# Side-chain replacements in a nanobody against a Tsi6 domain-containing protein

The target is a Tsi6 domain-containing protein from Gammaproteobacteria.

Target sequence: MTATDRLSLLQYEHLGLDDVAAAEFKVALGELRKLALGDRYEHHAALHLGDIAEAENRQQLDQTKNWGIGFLQGLTCAQTLTEEQVRALRGVFQAAAKRSLARMPG

Starting nanobody, numbered sequentially along the chain: EVQLVESGGGLVQPGGSLRLSCAASGSTSGTYLMAWYRQAPGKGRELVAGIKRTGRIYYADSVKGRFTISRDNAKNTLYLQMNSLRPEDTAVYYCAFLITDPATFTTHDYWGQGTLVTVSS

Co-folded model of the target and the binder:
Amino acid sequence: MTATDRLSLLQYEHLGLDDVAAAEFKVALGELRKLALGDRYEHHAALHLGDIAEAENRQQLDQTKNWGIGFLQGLTCAQTLTEEQVRALRGVFQAAAKRSLARMPG
Amino acid sequence: EVQLVESGGGLVQPGGSLRLSCAASGSTSGTYLMAWYRQAPGKGRELVAGIKRTGRIYYADSVKGRFTISRDNAKNTLYLQMNSLRPEDTAVYYCAFLITDPATFTTHDYWGQGTLVTVSS
């Protein structure tokens, strides 16, 4: 894999995470790539997944989840992806949020 | 359309300081990440410091405690204060903005031309 500016930003941005959060982001990114949505949506969705993995507390997790929900609603309203594609992407976001929540106290 | 122009590089002795600036022009709404990268001779480009839209700030381990990233929202300018410089900090330093566009669901990477920092006696 070449160190492209976009992929390098995602990889390097998450190098400052603890090992667990970095591993969670890599899992989520793998799930996202399996959806084969195309670079446009994949790159933007990956930023949301990174934000979710980086959340340090419940308030940050709620904020980053809500940004992800807004992105999914935008995709739905614009009819840019099929309903099945949006549903699958929502599942990826939900799984990422669940992993991040499980890391948190309370 | 965003254009980034770095300045503040130069030759400095070990232990010295420099302040890099990155002036952004154009629409910067939707900025996700503002960062400084560097590329030393014969090496790959590496993240030095970054500020995310969440307010989270990152530093590479090699610069923690010596470098400080900051921004001036009124001037659309990103800064890197580099103190206690070492020869291994010698590199071309690049400013980078990652900007999202929610209307088109796209992301855009913008890079400056780079500014050379040389730390040598």

All structures and effects on binding described here are computed predictions, not measurements.

## 1. R56L and D109N

The binder replacements R56L in CDR2 and D109N in CDR3 come out behind the starting design in the prediction. Leucine still rests against target E54, but cannot reproduce arginine's hydrogen bond to that residue's backbone or its salt bridge with target E56. Position 109 gives up only marginal contacts, so the arginine seems the likelier loss. The starting design remains the current lead.

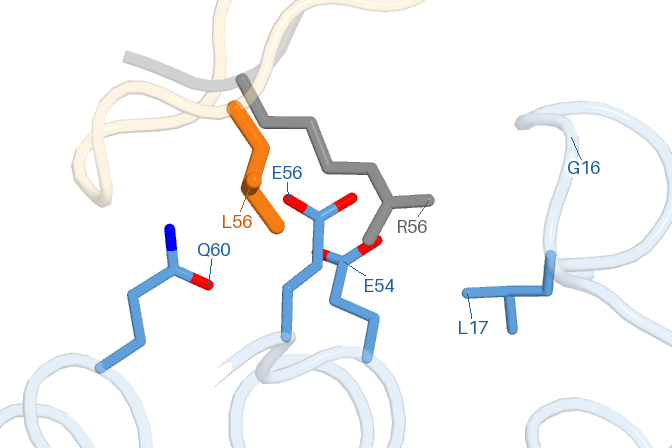
R56L, with the old side chain in gray, the new one in orange, and target residues including E54 and E56 in blue. Each close-up shows one of several predicted models, with close polar atoms joined by dashes; the text goes by what most predictions agree on, which may be fewer bonds.

## 2. F105N and T107Q

With F105N and T107Q in CDR3, the nanobody is expected to be a much weaker binder. Binder F105 normally nestles among target Y41, F71, G74, L75 and A78, while binder T107 lies against target H44. The variant has no reliable modelled placement, but a small polar amide is plausibly ill suited to that largely hydrophobic pocket.

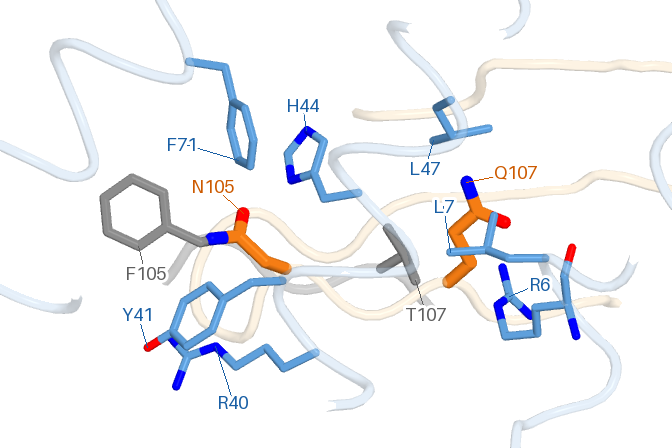
F105N and T107Q near target Y41, H44 and F71.

## 3. Y58F and T107V

Y58F in CDR2 and T107V in CDR3 come out ahead in the prediction. Binder F58 keeps tyrosine's contact with target G16 and adds L15, while binder V107 reaches beyond target H44 to H43 and L47. Each replacement removes a hydroxyl beside a target leucine, which may improve nonpolar packing. Both enter the current lead.

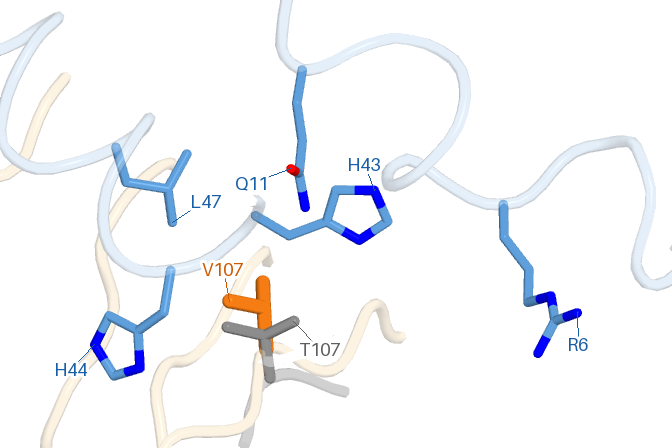
T107V beside target H43, H44 and L47.

## 4. T106R and D109L

The CDR3 pair T106R and D109L is expected to give a stronger binder and is carried forward. Arginine lies against target R40 as threonine did, now bringing like charges together. Position 109 trades contact with target L7 for a glancing approach to R6. These contacts do not explain the gain.

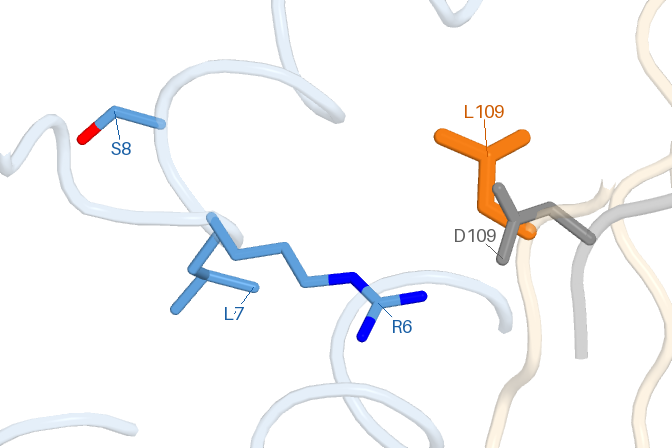
D109L near target R6, L7 and S8.

## 5. A103S and H108S

A103S and H108S, both in CDR3, leave the prediction about level. Position 103 has no lasting target contact in either form, and position 108 loses only a faint one with target R6. Both appear peripheral, and the current lead stays as it is.

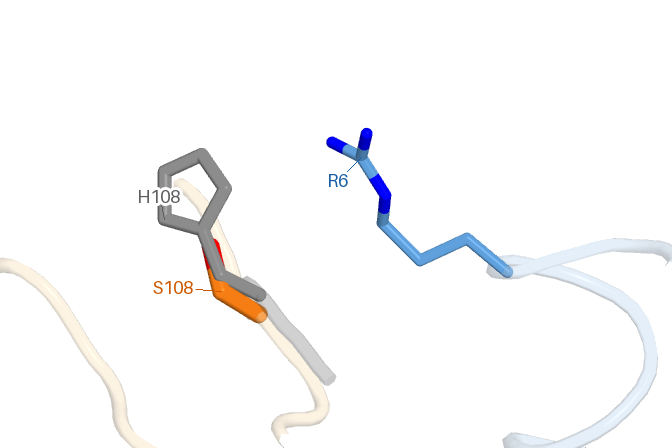
H108S near target R6.

## 6. Y32F and R106Q

Combining Y32F in CDR1 with R106Q makes little difference to the prediction, and neither is adopted. Phenylalanine gives up tyrosine's hydrogen bonds to target D51 and the L47 backbone, and lies against L47 and H48. Glutamine stays against target R40 without the like charge. Either these polar interactions matter little or the changes offset each other.

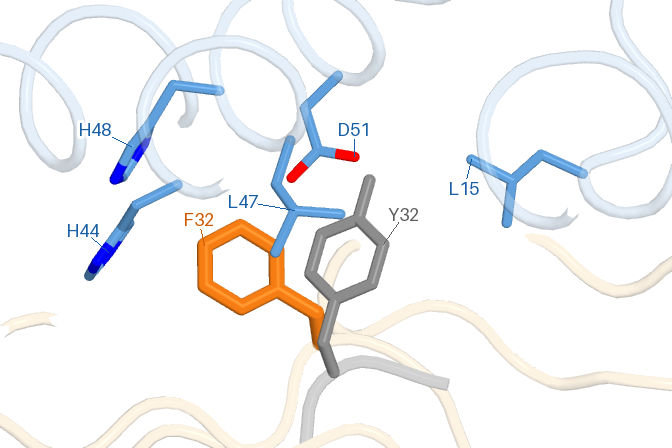
Y32F beside target L47, H48 and D51.

## 7. Y32F, R53H and H108S

This round joins Y32F and H108S to R53H in CDR2, and comes out ahead in the prediction. Binder F32 retains packing against target L47 and D51 without tyrosine's hydrogen bonds. At position 53, histidine exchanges the salt bridge with target D51 for a hydrogen bond and remains against target W67. Binder S108 has no lasting contact, and binder K52 loses a hydrogen bond to the target L15 backbone.

A compact polar ring may suit the space by that aspartate and tryptophan, although R53H is not tested alone. All three replacements pass into the current lead.

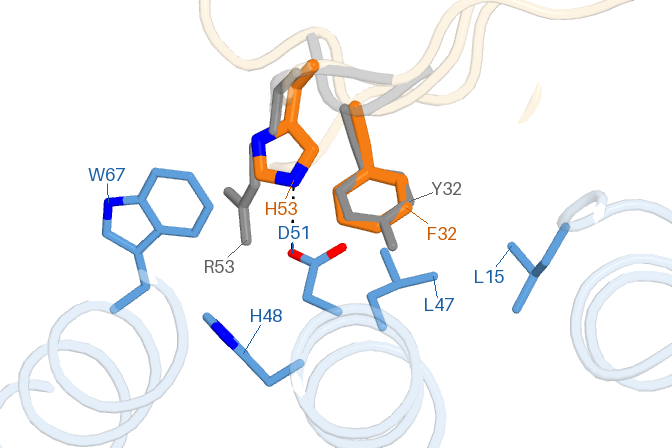
Y32F and R53H near target L47, D51 and W67.

## 8. R56N and L98A

R56N, with L98A in CDR3, falls far behind in the prediction. In the current lead, R56 forms a salt bridge with target E54 and hydrogen bonds to the backbone of target L15 and G16, while binder L98 touches target L10 and L47. The shorter side chains probably cannot span these gaps, though the variant's placement is too uncertain to tell.

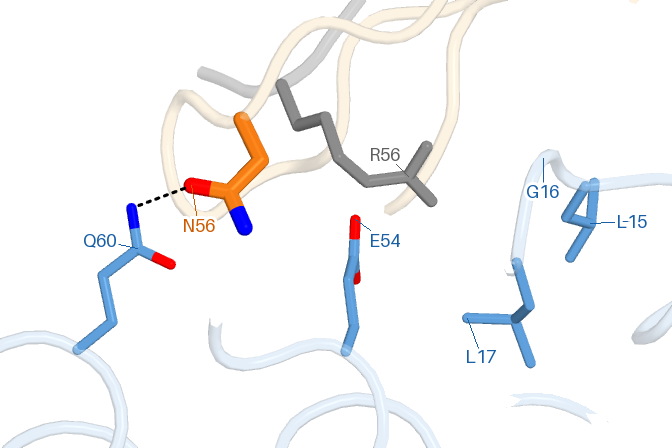
R56N near target L15, G16 and E54.

## 9. F32E and R106E

A weaker binder is expected from F32E and R106E. Binder E32 still touches target L47 but puts a negative charge near target D51, where the ring used to rest. Binder E106 turns the like-charge pairing with target R40 into a salt bridge. Any benefit from that bridge is evidently too small to carry the pair.

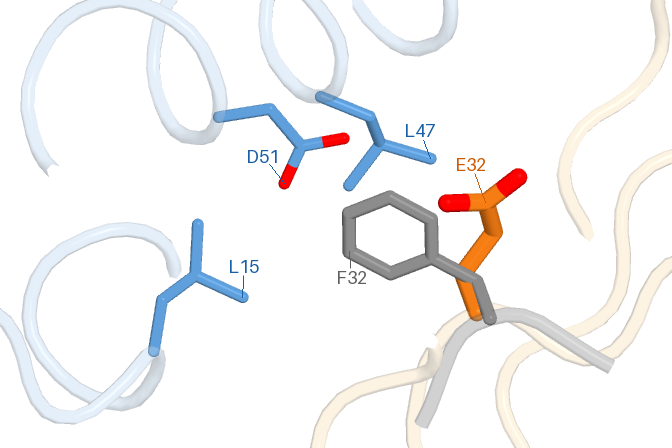
F32E beside target L15, L47 and D51.

## 10. F32L and F58M

The prediction puts F32L with F58M far behind the current lead. The replacements remove the rings that cover target L47 and D51 at one site and L15 and G16 at the other, and no dependable complex emerges. Since both new side chains are nonpolar, hydrophobicity alone seems insufficient at one or both positions.

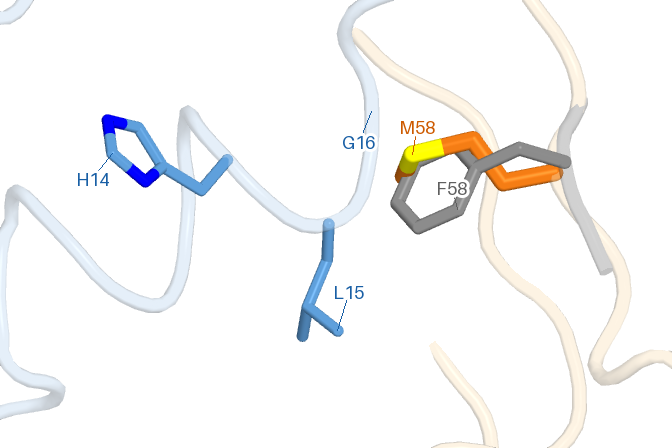
F58M near target H14, L15 and G16.

## 11. F32V and R106E

Pairing F32V with R106E is expected to weaken binding. Valine only grazes target L47 and loses the ring's contact with D51, while glutamate again forms a salt bridge with target R40. Lost packing at position 32 is a plausible cause, but a cost from R106E itself cannot be excluded.

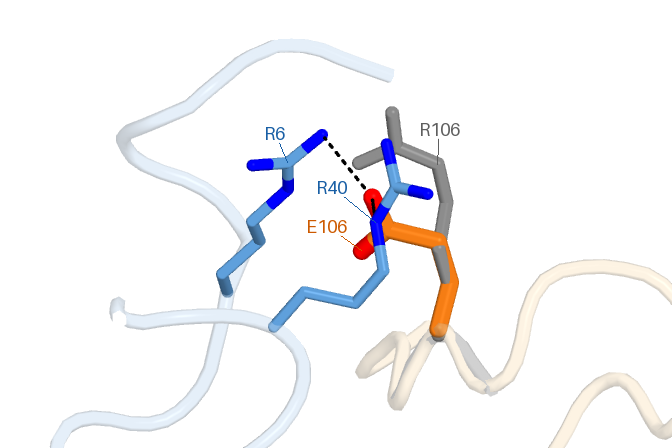
R106E near target R6 and R40.

## 12. R56N, F58Y and L98T

Together, R56N, F58Y and L98T come out far behind in the prediction. Asparagine touches target E54 and hydrogen-bonds to Q60, but lacks arginine's salt bridge and backbone bonds. Tyrosine keeps target G16 and loses L15. Threonine merely skims target H14 and L47, whereas leucine sat against L10 and L47. The penalty may be shared among all three sites.

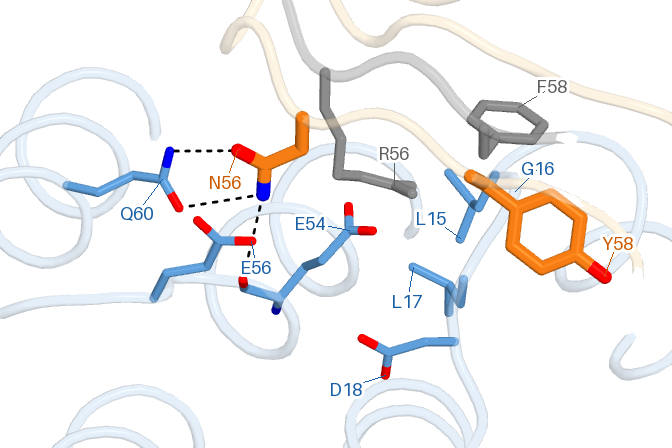
R56N and F58Y near target L15, G16, E54 and Q60.

## 13. F32I and F58T

The variant carrying F32I and F58T is expected to be a much weaker binder. Isoleucine holds target L47 but not D51, and threonine only brushes the target stretch from E13 to G16. A new salt bridge from binder R56 to target E56 apparently cannot make up for the missing rings.

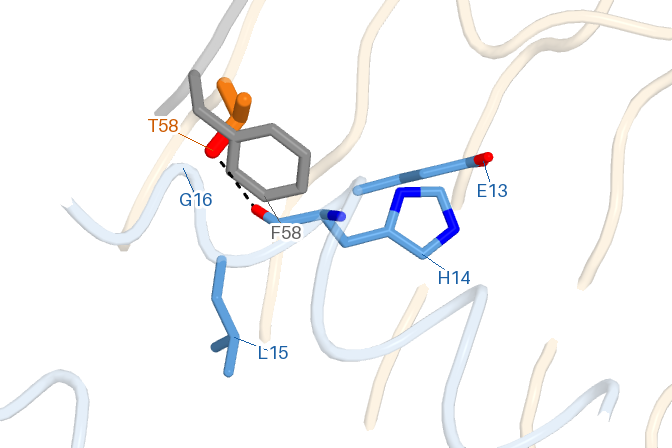
F58T beside target E13, H14, L15 and G16.

## 14. F105L and R106K

F105L and R106K leave the design far behind in the prediction. Leucine retains target R40 and Y41 but loses F71, G74, L75 and A78, and the backbone hydrogen bond to target H44 disappears. Lysine keeps the positive charge yet scarcely meets R40. The vacated pocket is the likelier cause, suggesting that it needs phenylalanine's reach and flat surface.

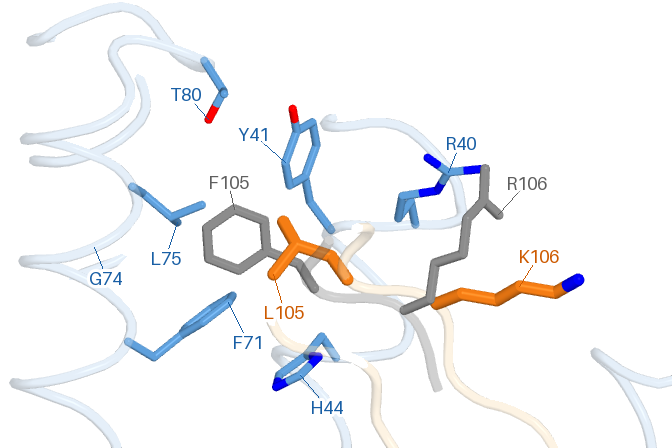
F105L and R106K near target R40, Y41, F71 and L75.

## 15. F58H and F105P

Much weaker binding is predicted for F58H with F105P. Histidine loses target L15 and hardly reaches G16. Proline preserves contact with target R40 and Y41 and the backbone hydrogen bond to H44, but leaves the rest of the pocket. The nanobody shifts, and its R56 trades a hydrogen bond to the target G16 backbone for one to the E54 backbone and a salt bridge with E56. These polar links seem a poor substitute for aromatic packing.

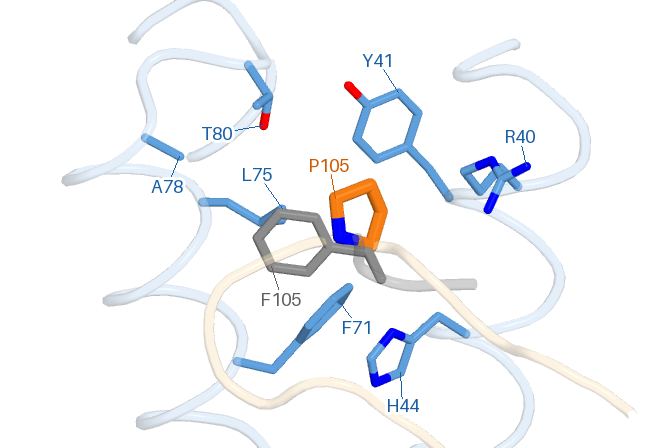
F105P near target R40, Y41, H44 and F71.

## 16. T100N and R106I

The CDR3 replacements T100N and R106I trail far behind in the prediction. Asparagine keeps threonine's contact with target H44 and adds a hydrogen bond, while isoleucine meets target R40 without a like charge. Binder F32 does lose contact with target D51, but the contacts do not readily explain so large a drop.

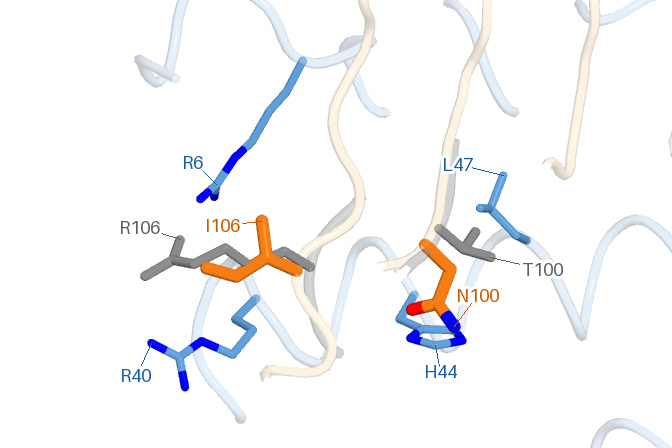
R106I and T100N near target R40, H44 and L47.

## 17. F32S, F58T and R106Y

With F32S, F58T and R106Y, a much weaker binder is expected. Serine keeps only a trace of contact with target L47, and threonine disengages from target L15 and G16. Tyrosine takes arginine's place against target R40. Binder R56 gains a salt bridge with target E56 but loses its bond to the G16 backbone. The result again points to lost packing at positions 32 and 58.

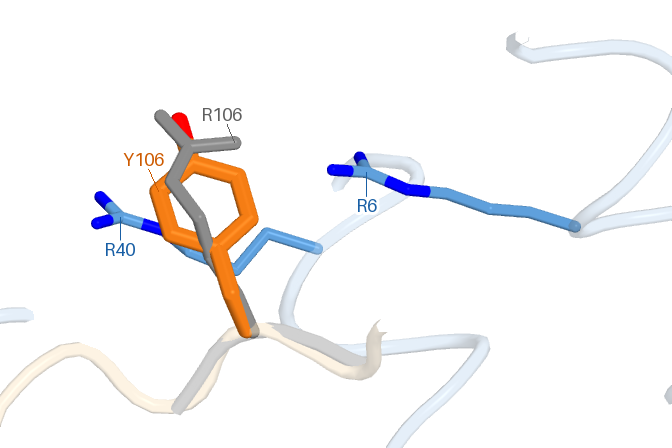
R106Y near target R6 and R40.

## 18. F32L and F58Y

F32L and F58Y come out far behind in the prediction. The variant cannot be placed with confidence, so its contacts are unknown. Leucine may cover target L47 and D51 less well than a ring, and tyrosine at binder position 58 misses target L15 in earlier models. Their separate costs remain unresolved.

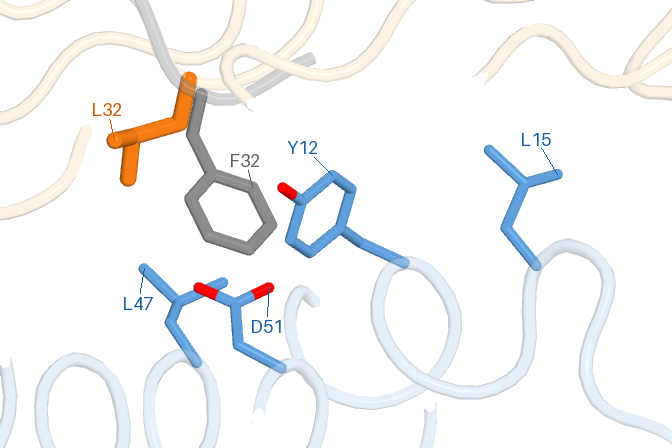
F32L near target L15, L47 and D51.

## What the target wants from a binder

The best design is the lead from round 7, carrying Y32F, R53H, Y58F, T106R, T107V, H108S and D109L. It comes out far ahead of the start in the prediction, with moderate confidence in its modelled interface.

Final sequence: EVQLVESGGGLVQPGGSLRLSCAASGSTSGTFLMAWYRQAPGKGRELVAGIKHTGRIFYADSVKGRFTISRDNAKNTLYLQMNSLRPEDTAVYYCAFLITDPATFRVSLYWGQGTLVTVSS

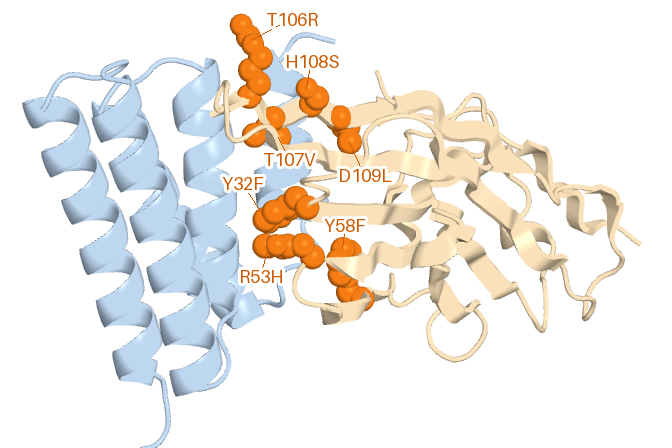
The final complex, with the target in pale blue, the binder in pale orange, and side chains that differ from the start as orange spheres.

The predictions favor three phenylalanines on the binder. F105 fills the pocket around target Y41, F71 and L75, F58 covers target L15 and G16, and F32 lies against target L47 and D51, where tyrosine also appears tolerated. Nonpolar binder residues L98 and V107 extend the packing around target L47, and binder T100 sits against target H44.

The favored polar contacts come from CDR2. A long, positive R56 reaches target E54 and the neighboring loop backbone, binder K52 pairs with target D51 and E54, and binder H53 offers a hydrogen bond to D51 while resting on target W67. Binder position 106 accepts arginine or glutamine, and positions 103 and 108 seem to matter little.

Because the replacements come in groups, single-position preferences are inferences. On that basis, the predictions disfavor exchanging the three phenylalanines for aliphatic or small polar side chains, shortening binder R56 or L98, and relying on an added salt bridge or hydrogen bond to repay lost packing.